# Substitutions in an antibody Fv against a Halopelagius protein

The target is the halobacterial output domain-containing protein from Halopelagius.

Target sequence: MESNESPHNRYEVGDEEATVAVVTAVAQEEGRDPLDLPPLYGTIDPDVLEAVARSEVGDEYWVAFSYCGYRVEVKSTGTVTVTP

Starting Fv, numbered sequentially along each chain: VH: EVQLVESGGGLVQPGGSLRLSCAASGFTFSDYLMHWVRQAPGKGLEWVASINPEEDFTSYADSVKGRFTISADTSKNTAYLQMNSLRAEDTAVYYCARHMGKGKDPSKEYSGFDYWGQGTLVTVSS VL: DIQMTQSPSSLSASVGDRVTITCRASQSILDFLAWYQQKPGKAPKLLIYSASSLQSGVPSRFSGSRSGTDFTLTISSLQPEDFATYYCQQHLSPPTFGQGTKVEIK

Here is the predicted structure of the unmutated complex.
């Protein structure tokens, strides 16, 4: 099985809060400083993001939303996907 | 000149309701997040609620969820805070504040609350 | 919630003193930190944004810095008009404030 390392649009929450992960992922896609982006909590409830990212339920699920002109998906696996 | 003017404070009994207004001028209202921040007498600052008028998206502190509703009327450049089921611990000066942002200037950053109103006092007492 | 632990709660200082106030975030907030000054009966006033950037019209004796999750506000030479209460605030997530630091005349 090949290791899947997404070069441009796939990120991980890791040990960070989901908000930090999303903001830094979108900033990286924009090629800009995170402070150049509007506040994420003006677009989606951060408690929803954190609940999904920290979930331990069996089946994979996600939340998707628009932020800074991107479609952002945060999966229960901790994966953040940022698509133009 | 950017101005924020709060109104609607007053004395109310526990369980009562009040509606606060924040009239904004001097900027394109829909381009900025707006916040309500409160300060109980002799205490520190506590964020209450935010609205993104462009997306009509709202967020709330846990202490007020289900009781308070933030809204905005972009045609009047005004944010509102509807406060229901008021409790003694809601007694505070309520400020509205603007989140610093770009507006139409791409060189500005989104950081901090750069303009505040002078506040309106809400007292919840029997 | 991201907690901001501000210290000290109060301090006494003389005009001309160097004053340092610290905030620690409970997790990484990058540079999403602001400092405010509040005088009695007045609204807070933004001093520092983006952890270290000086807001327009704020005297250069004020400065801010970050080391990891530790943030510092410094007043290099305290002036009479600087006696006030100071708050830090993170705004990476729904905003939270430190509990405040009252700077009093010695």
């Amino acid at each position: 099985m090949e290791s899947n390392e997404s070069p441009h649009n796939r990120y991980e929450v890791g040990d960070e809060e989901a908000t930090v992960a999303v903001v830094t992922a979108v900033a990286q896609e924009e090629g800009r400083d995170p402070l150049d982006l509007p506040p994420l909590y003006g677009t989606i409830d951060p408690d929803v993001l954190e609940a999904v990212a920290r979930s331990e339920v069996g089946d994979e699920y996600w939340v998707a939303f628009s932020y800074c002109g991107y479609r952002v998906e945060v999966k229960s696996t901790g994966t953040v996907t940022v698509t133009p | 000149e950017v101005q924020l003017v709060e109104s609607g404070g007053g004395l109310v009994q526990p369980g009562g309701s009040l509606r606060l207004s924040c009239a904004a001028s001097g900027f394109t209202f829909s381009d900025y997040l707006m916040h309500w921040v409160r300060q109980a007498p002799g205490k520190g600052l506590e964020w209450v609620a935010s609205i993104n008028p462009e997306e009509d998206f709202t967020s709330y502190a846990d202490s007020v969820k289900g009781r308070f509703t933030i809204s905005a009327d972009t045609s009047k450049n005004t944010a509102y805070l509807q406060m229901n089921s008021l409790r003694a611990e809601d007694t505070a000066v309520y400020y509205c504040a603007r989140h610093m942002g770009k507006g139409k200037d791409p060189s500005k950053e989104y950081s901090g609350f750069d303009y505040w109103g002078q506040g309106t006092l809400v007292t919840v007492s029997s | 919630d991201i907690q901001m632990t501000q210290s000290p709660s109060s301090l006494s200082a003389s005009v001309g003193d160097r004053v340092t106030i610290t905030c620690r975030a409970s997790q990484s907030i990058l540079d999403f930190l602001a400092w405010y000054q509040q005088k009695p009966g007045k609204a807070p006033k933004l001093l520092i944004y983006s952890a270290s950037s000086l807001q327009s019209g704020v005297p250069s004796r004020f400065s801010g810095s970050r080391s990891g999750t530790d943030f510092t506000l410094t007043i290099s030479s305290l002036q009479p008009e600087d006696f006030a209460t100071y708050y830090c605030q993170q705004h990476l997530s729904p905003p939270t404030f430190g509990q405040g630091t009252k700077v009093e005349i010695k």

All structures and effects on binding described here are computed predictions, not laboratory measurements.

## Heavy-chain p.Lys102Ala/light-chain p.Leu92Phe

This pair probably leaves the Fv binding far less tightly, the prediction indicates, and the starting design remains the template. Heavy-chain Lys102 forms a salt bridge with target Asp36, while light-chain Leu92 rests on target Thr19 and Val20. The variant cannot be placed reliably, so lost charge pairing and added bulk are only possible causes.

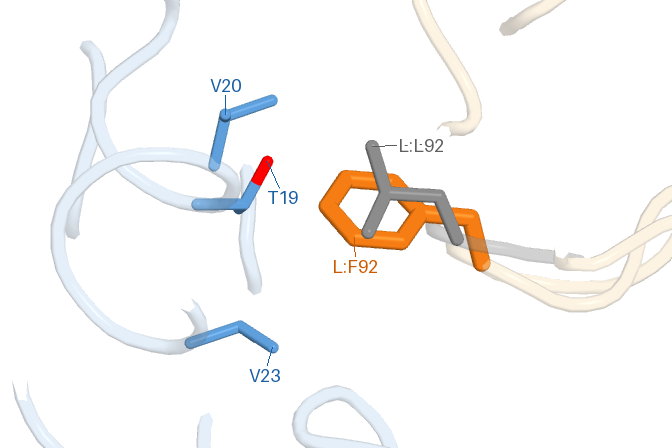
Light-chain p.Leu92Phe, with the old side chain in gray, the new in orange, and target Thr19, Val20 and Val23 in blue. Here and below, any dashes link polar atoms that lie close in one sampled model; some don't hold up in repeat predictions, and the text doesn't count them.

## Heavy-chain p.Gly101Trp/p.Tyr110Phe

Modelling places this variant above the template, and both substitutions are carried forward. Heavy-chain Gly101 makes no consistent contact, whereas tryptophan covers target Pro38, Pro39, Gly42 and Thr43. Heavy-chain Phe110 stays against target Asp36, Leu37 and Pro38, but gives up the tyrosine's contact with Pro39 and a main-chain hydrogen bond to Leu35. Aromatic rings stack well on proline, which may explain the gain, although neither substitution is tested alone.

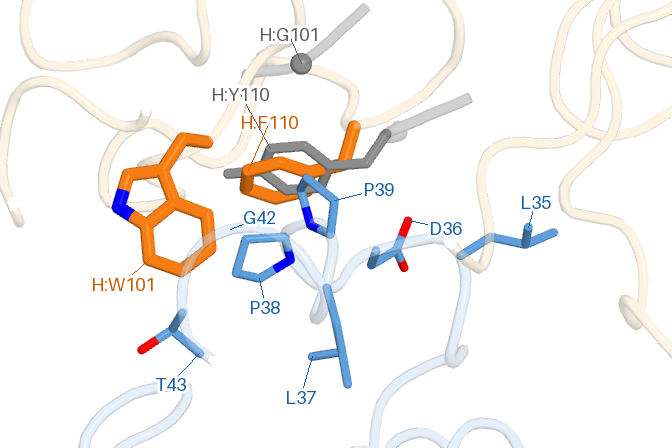
Heavy-chain p.Gly101Trp/p.Tyr110Phe beside target Leu35 to Pro39, Gly42 and Thr43.

## Light-chain p.Ser28Ala/p.Ser50Met

These substitutions appear to impair predicted binding severely and are dropped. In the template, light-chain Ser28 grazes target Val20, and light-chain Ser50 lies against target Leu35. Methionine may be too long for that space, but no dependable complex emerges to confirm it.

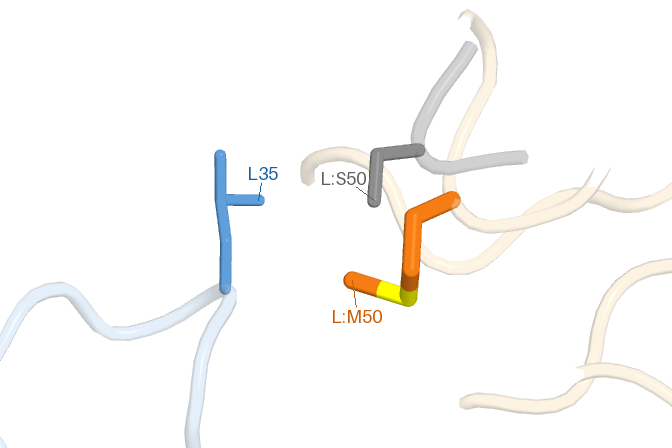
Light-chain p.Ser50Met beside target Leu35.

## Heavy-chain p.His99Arg/light-chain p.Gln27Met

The Fv is expected to bind about as tightly with this pair, so the template stands. Heavy-chain Arg99 preserves the histidine's contact with target Pro39 and its hydrogen bond to Tyr41, and light-chain Met27 still meets target Glu17. Heavy-chain residues 35 and 99 no longer pack against Tyr41, and light-chain Phe32 leaves target Val23. A new hydrogen bond from heavy-chain His35 to Tyr41 may offset these losses.

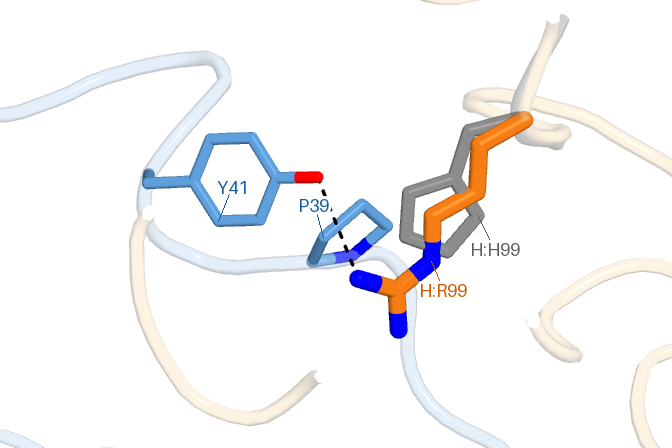
Heavy-chain p.His99Arg with target Pro39 and Tyr41.

## Heavy-chain p.Ser50Arg/light-chain p.Ser50Gly

Computation ranks this variant below the template, which is retained. Heavy-chain Ser50 hardly reaches target Tyr41; arginine lies against it and hydrogen-bonds to its backbone. Light-chain Gly50, however, surrenders most of the serine's contact with target Leu35. That loss, or the cost of burying a charge, could outweigh the new bond.

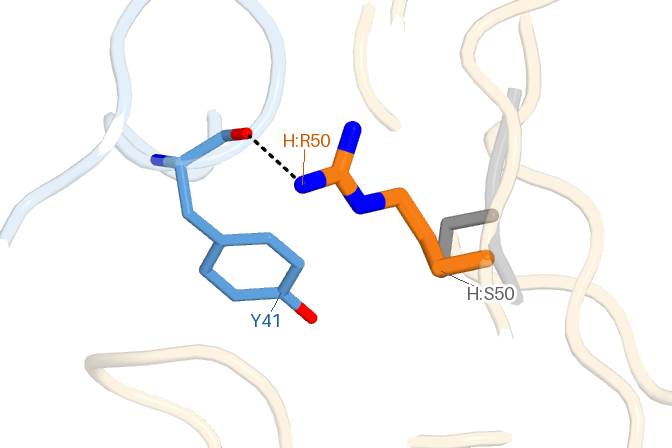
Heavy-chain p.Ser50Arg beside target Tyr41.

## Light-chain p.His91Met

This substitution appears to weaken modelled binding and is not kept. Light-chain His91 skims target Pro39 and Tyr41, and methionine skims only Tyr41. So small a change in contacts does not readily explain the result.

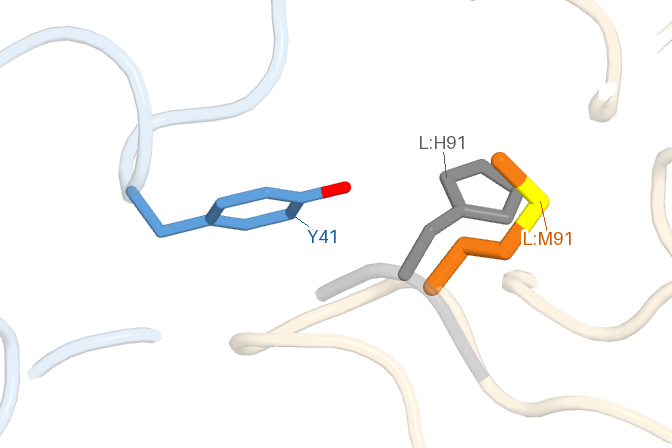
Light-chain p.His91Met near target Tyr41.

## Heavy-chain p.Phe110Ile/light-chain p.Asp31Thr

The pair is predicted to leave the Fv binding much less tightly, and the template is unchanged. Heavy-chain Phe110 lies along target Asp36 to Pro38, and light-chain Asp31 meets target Leu35. Side chains that branch close to the backbone may follow this loop poorly, but the variant's position is too uncertain to tell.

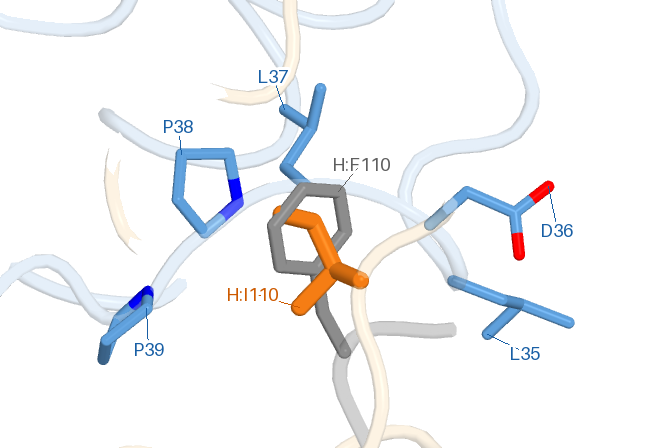
Heavy-chain p.Phe110Ile with target Leu35 to Pro39.

## Heavy-chain p.Ser50Leu

The prediction places this variant above the template, which it replaces. Where serine only brushes target Tyr41, leucine packs against it. The gain belongs to this substitution alone, and plausibly arises because leucine fills space beside the aromatic ring without the charge that arginine brings.

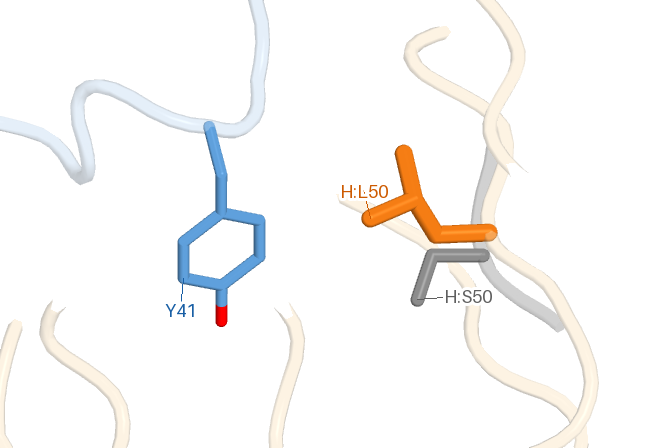
Heavy-chain p.Ser50Leu beside target Tyr41.

## Light-chain p.Gln27Arg/p.Ser50Tyr

Together these appear to impair computed binding greatly, and neither is kept. Light-chain Arg27 adds a salt bridge to the existing contact with target Glu17. Light-chain Tyr50 touches target Leu35, as serine does, and adds a hydrogen bond to its backbone. The contacts do not explain the decline, a reminder that extra polar bonds need not improve a design.

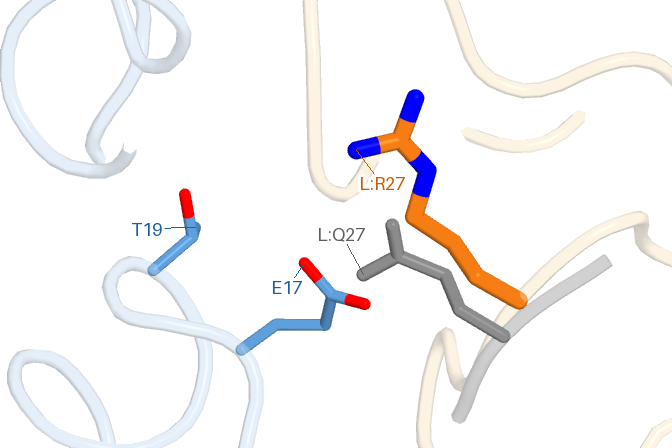
Light-chain p.Gln27Arg with target Glu17 and Thr19.

## Light-chain p.Asp31Glu/p.Phe32Ile

Binding is expected to be looser with this pair, so the template stays. Light-chain Glu31 keeps the aspartate's contact with target Leu35. Light-chain Phe32 spans target Val23, Pro34 and Leu35, whereas isoleucine scarcely reaches Leu35; heavy-chain His99 also loses its packing against target Tyr41. The missing ring is the likelier cause, though it is not tested separately.

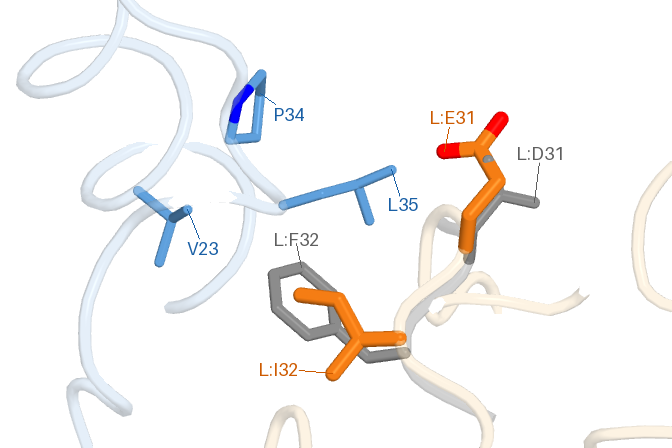
Light-chain p.Asp31Glu/p.Phe32Ile with target Val23, Pro34 and Leu35.

## Heavy-chain p.His99Arg/light-chain p.Ser93Thr

Modelling puts this variant far below the template, and it is discarded. Light-chain Thr93 firms up the serine's marginal contacts with target Thr19 and Pro46. Heavy-chain Arg99 again holds target Pro39 and the hydrogen bond to Tyr41, but both this position and light-chain Pro95 lose packing against that tyrosine. Since the earlier Arg99 variant is neutral, the threonine or a poor fit between arginine and the newer heavy-chain Leu50 may be responsible.

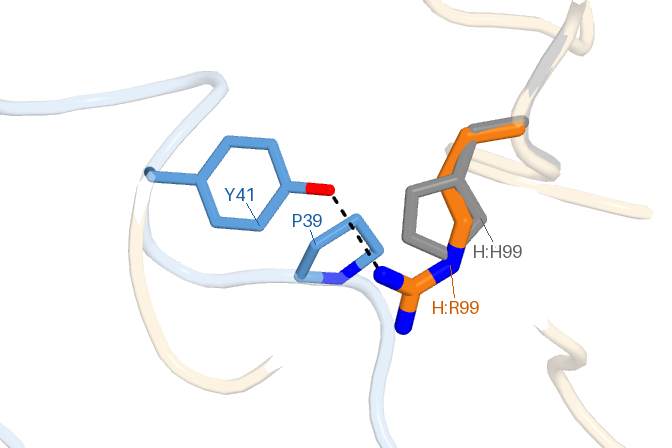
Heavy-chain p.His99Arg beside target Pro39 and Tyr41.

## Heavy-chain p.Phe57Leu/light-chain p.Leu30Arg

These substitutions appear to reduce predicted binding sharply and are set aside. Heavy-chain Phe57 covers target Gly42 to Ile44, and light-chain Leu30 sits on target Val20 and Pro34. No trustworthy arrangement is found for the variant. Removing a flat ring and placing a charge on a nonpolar patch are both plausible penalties.

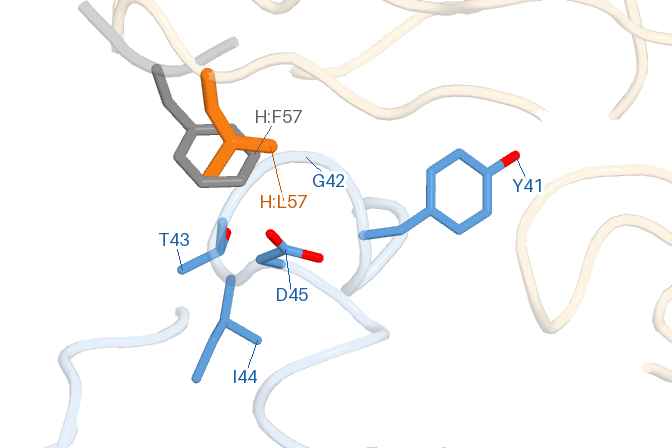
Heavy-chain p.Phe57Leu with target Tyr41 to Asp45.

## Light-chain p.Asp31Ile/p.Leu92Asp

By prediction, this pair probably leaves the Fv binding far less tightly, and the template holds. Light-chain Asp31 adjoins target Leu35, while light-chain Leu92 lightly touches target Thr19, Val20, Val23 and Tyr41. A carboxylate may be unwelcome in those largely nonpolar surroundings, although the new contacts cannot be assigned with confidence.

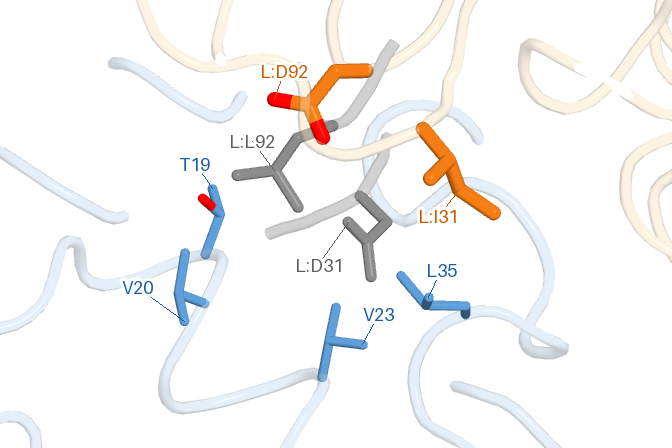
Light-chain p.Asp31Ile/p.Leu92Asp with target Thr19, Val20, Val23 and Leu35.

## Light-chain p.Pro94Leu

The computed ranking sets this variant above the template, and the substitution is adopted. Leucine contacts target Tyr41 and Pro46, just as proline does, but its neighbours change: light-chain His91 now packs against Tyr41 and light-chain Ser93 against Pro46. Releasing proline's backbone constraint may let the loop settle closer.

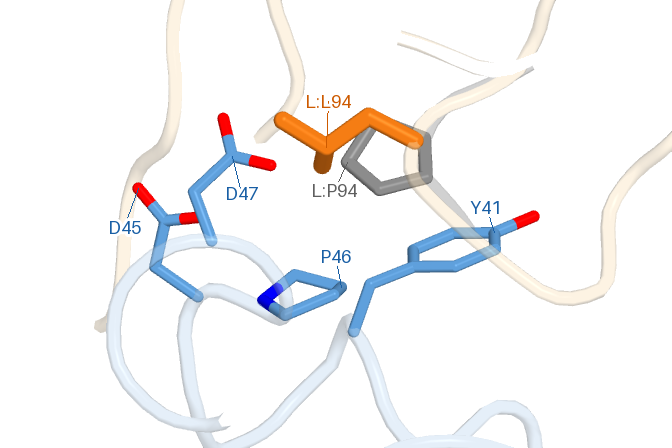
Light-chain p.Pro94Leu with target Tyr41 and Asp45 to Asp47.

## Heavy-chain p.His99Glu/p.Gly103Arg

This pair appears to improve predicted binding and joins the template. Heavy-chain Glu99 retains the histidine's packing against target Pro39 and Tyr41, as well as the hydrogen bond to Tyr41. Heavy-chain Gly103 has no stable contact, whereas arginine forms a salt bridge with target Asp36, despite lying near the like-charged target Arg32. Either that bridge or a carboxylate partner for the tyrosine hydroxyl could supply the gain.

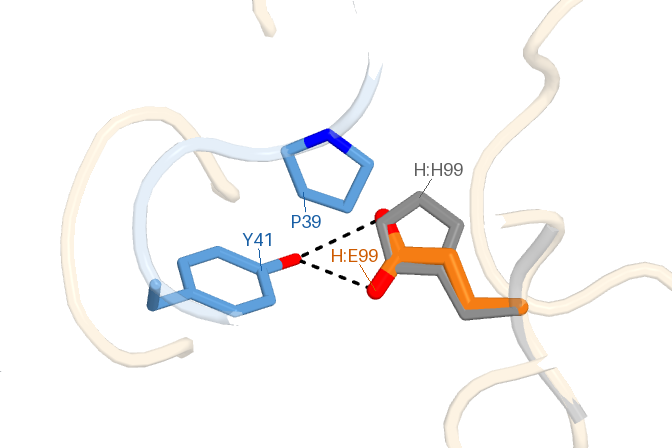
Heavy-chain p.His99Glu with target Pro39 and Tyr41.

## The resulting design

The best design combines heavy-chain p.Ser50Leu/p.His99Glu/p.Gly101Trp/p.Gly103Arg/p.Tyr110Phe with light-chain p.Pro94Leu. It ranks far above the starting Fv, and its interface is predicted with confidence.

Final sequence: VH: EVQLVESGGGLVQPGGSLRLSCAASGFTFSDYLMHWVRQAPGKGLEWVALINPEEDFTSYADSVKGRFTISADTSKNTAYLQMNSLRAEDTAVYYCAREMWKRKDPSKEFSGFDYWGQGTLVTVSS VL: DIQMTQSPSSLSASVGDRVTITCRASQSILDFLAWYQQKPGKAPKLLIYSASSLQSGVPSRFSGSRSGTDFTLTISSLQPEDFATYYCQQHLSLPTFGQGTKVEIK

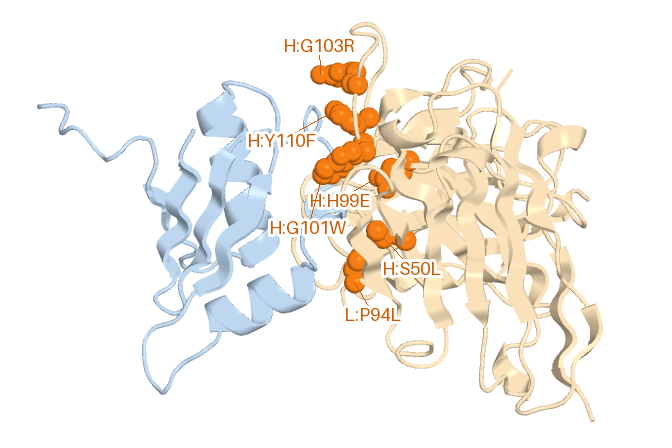
The whole complex, with the target in pale blue, the Fv in pale orange and the substituted side chains as orange spheres.

## What the predictions favor

The predictions favor enclosing target Tyr41, with leucines at heavy-chain 50 and light-chain 94 and a residue at heavy-chain 99, such as glutamate, that both packs and hydrogen-bonds. Only the two leucines are shown to help individually.

Along target Asp36 to Ile44, they favor aromatic faces, supplied by heavy-chain Phe57, Trp101 and Phe110, together with a positive partner for Asp36 such as heavy-chain Arg103. The nonpolar patch of target Val20, Val23, Pro34 and Leu35 suits light-chain Leu30 and Phe32.

The changes to avoid are inferred mostly from paired substitutions. Variants fare worse when they trade interface phenylalanines for aliphatic residues, put charge at light-chain 30 or 92 or heavy-chain 50, or replace light-chain Asp31, Ser50 or His91. Overall, the predictions reward close nonpolar packing more consistently than added hydrogen bonds or salt bridges.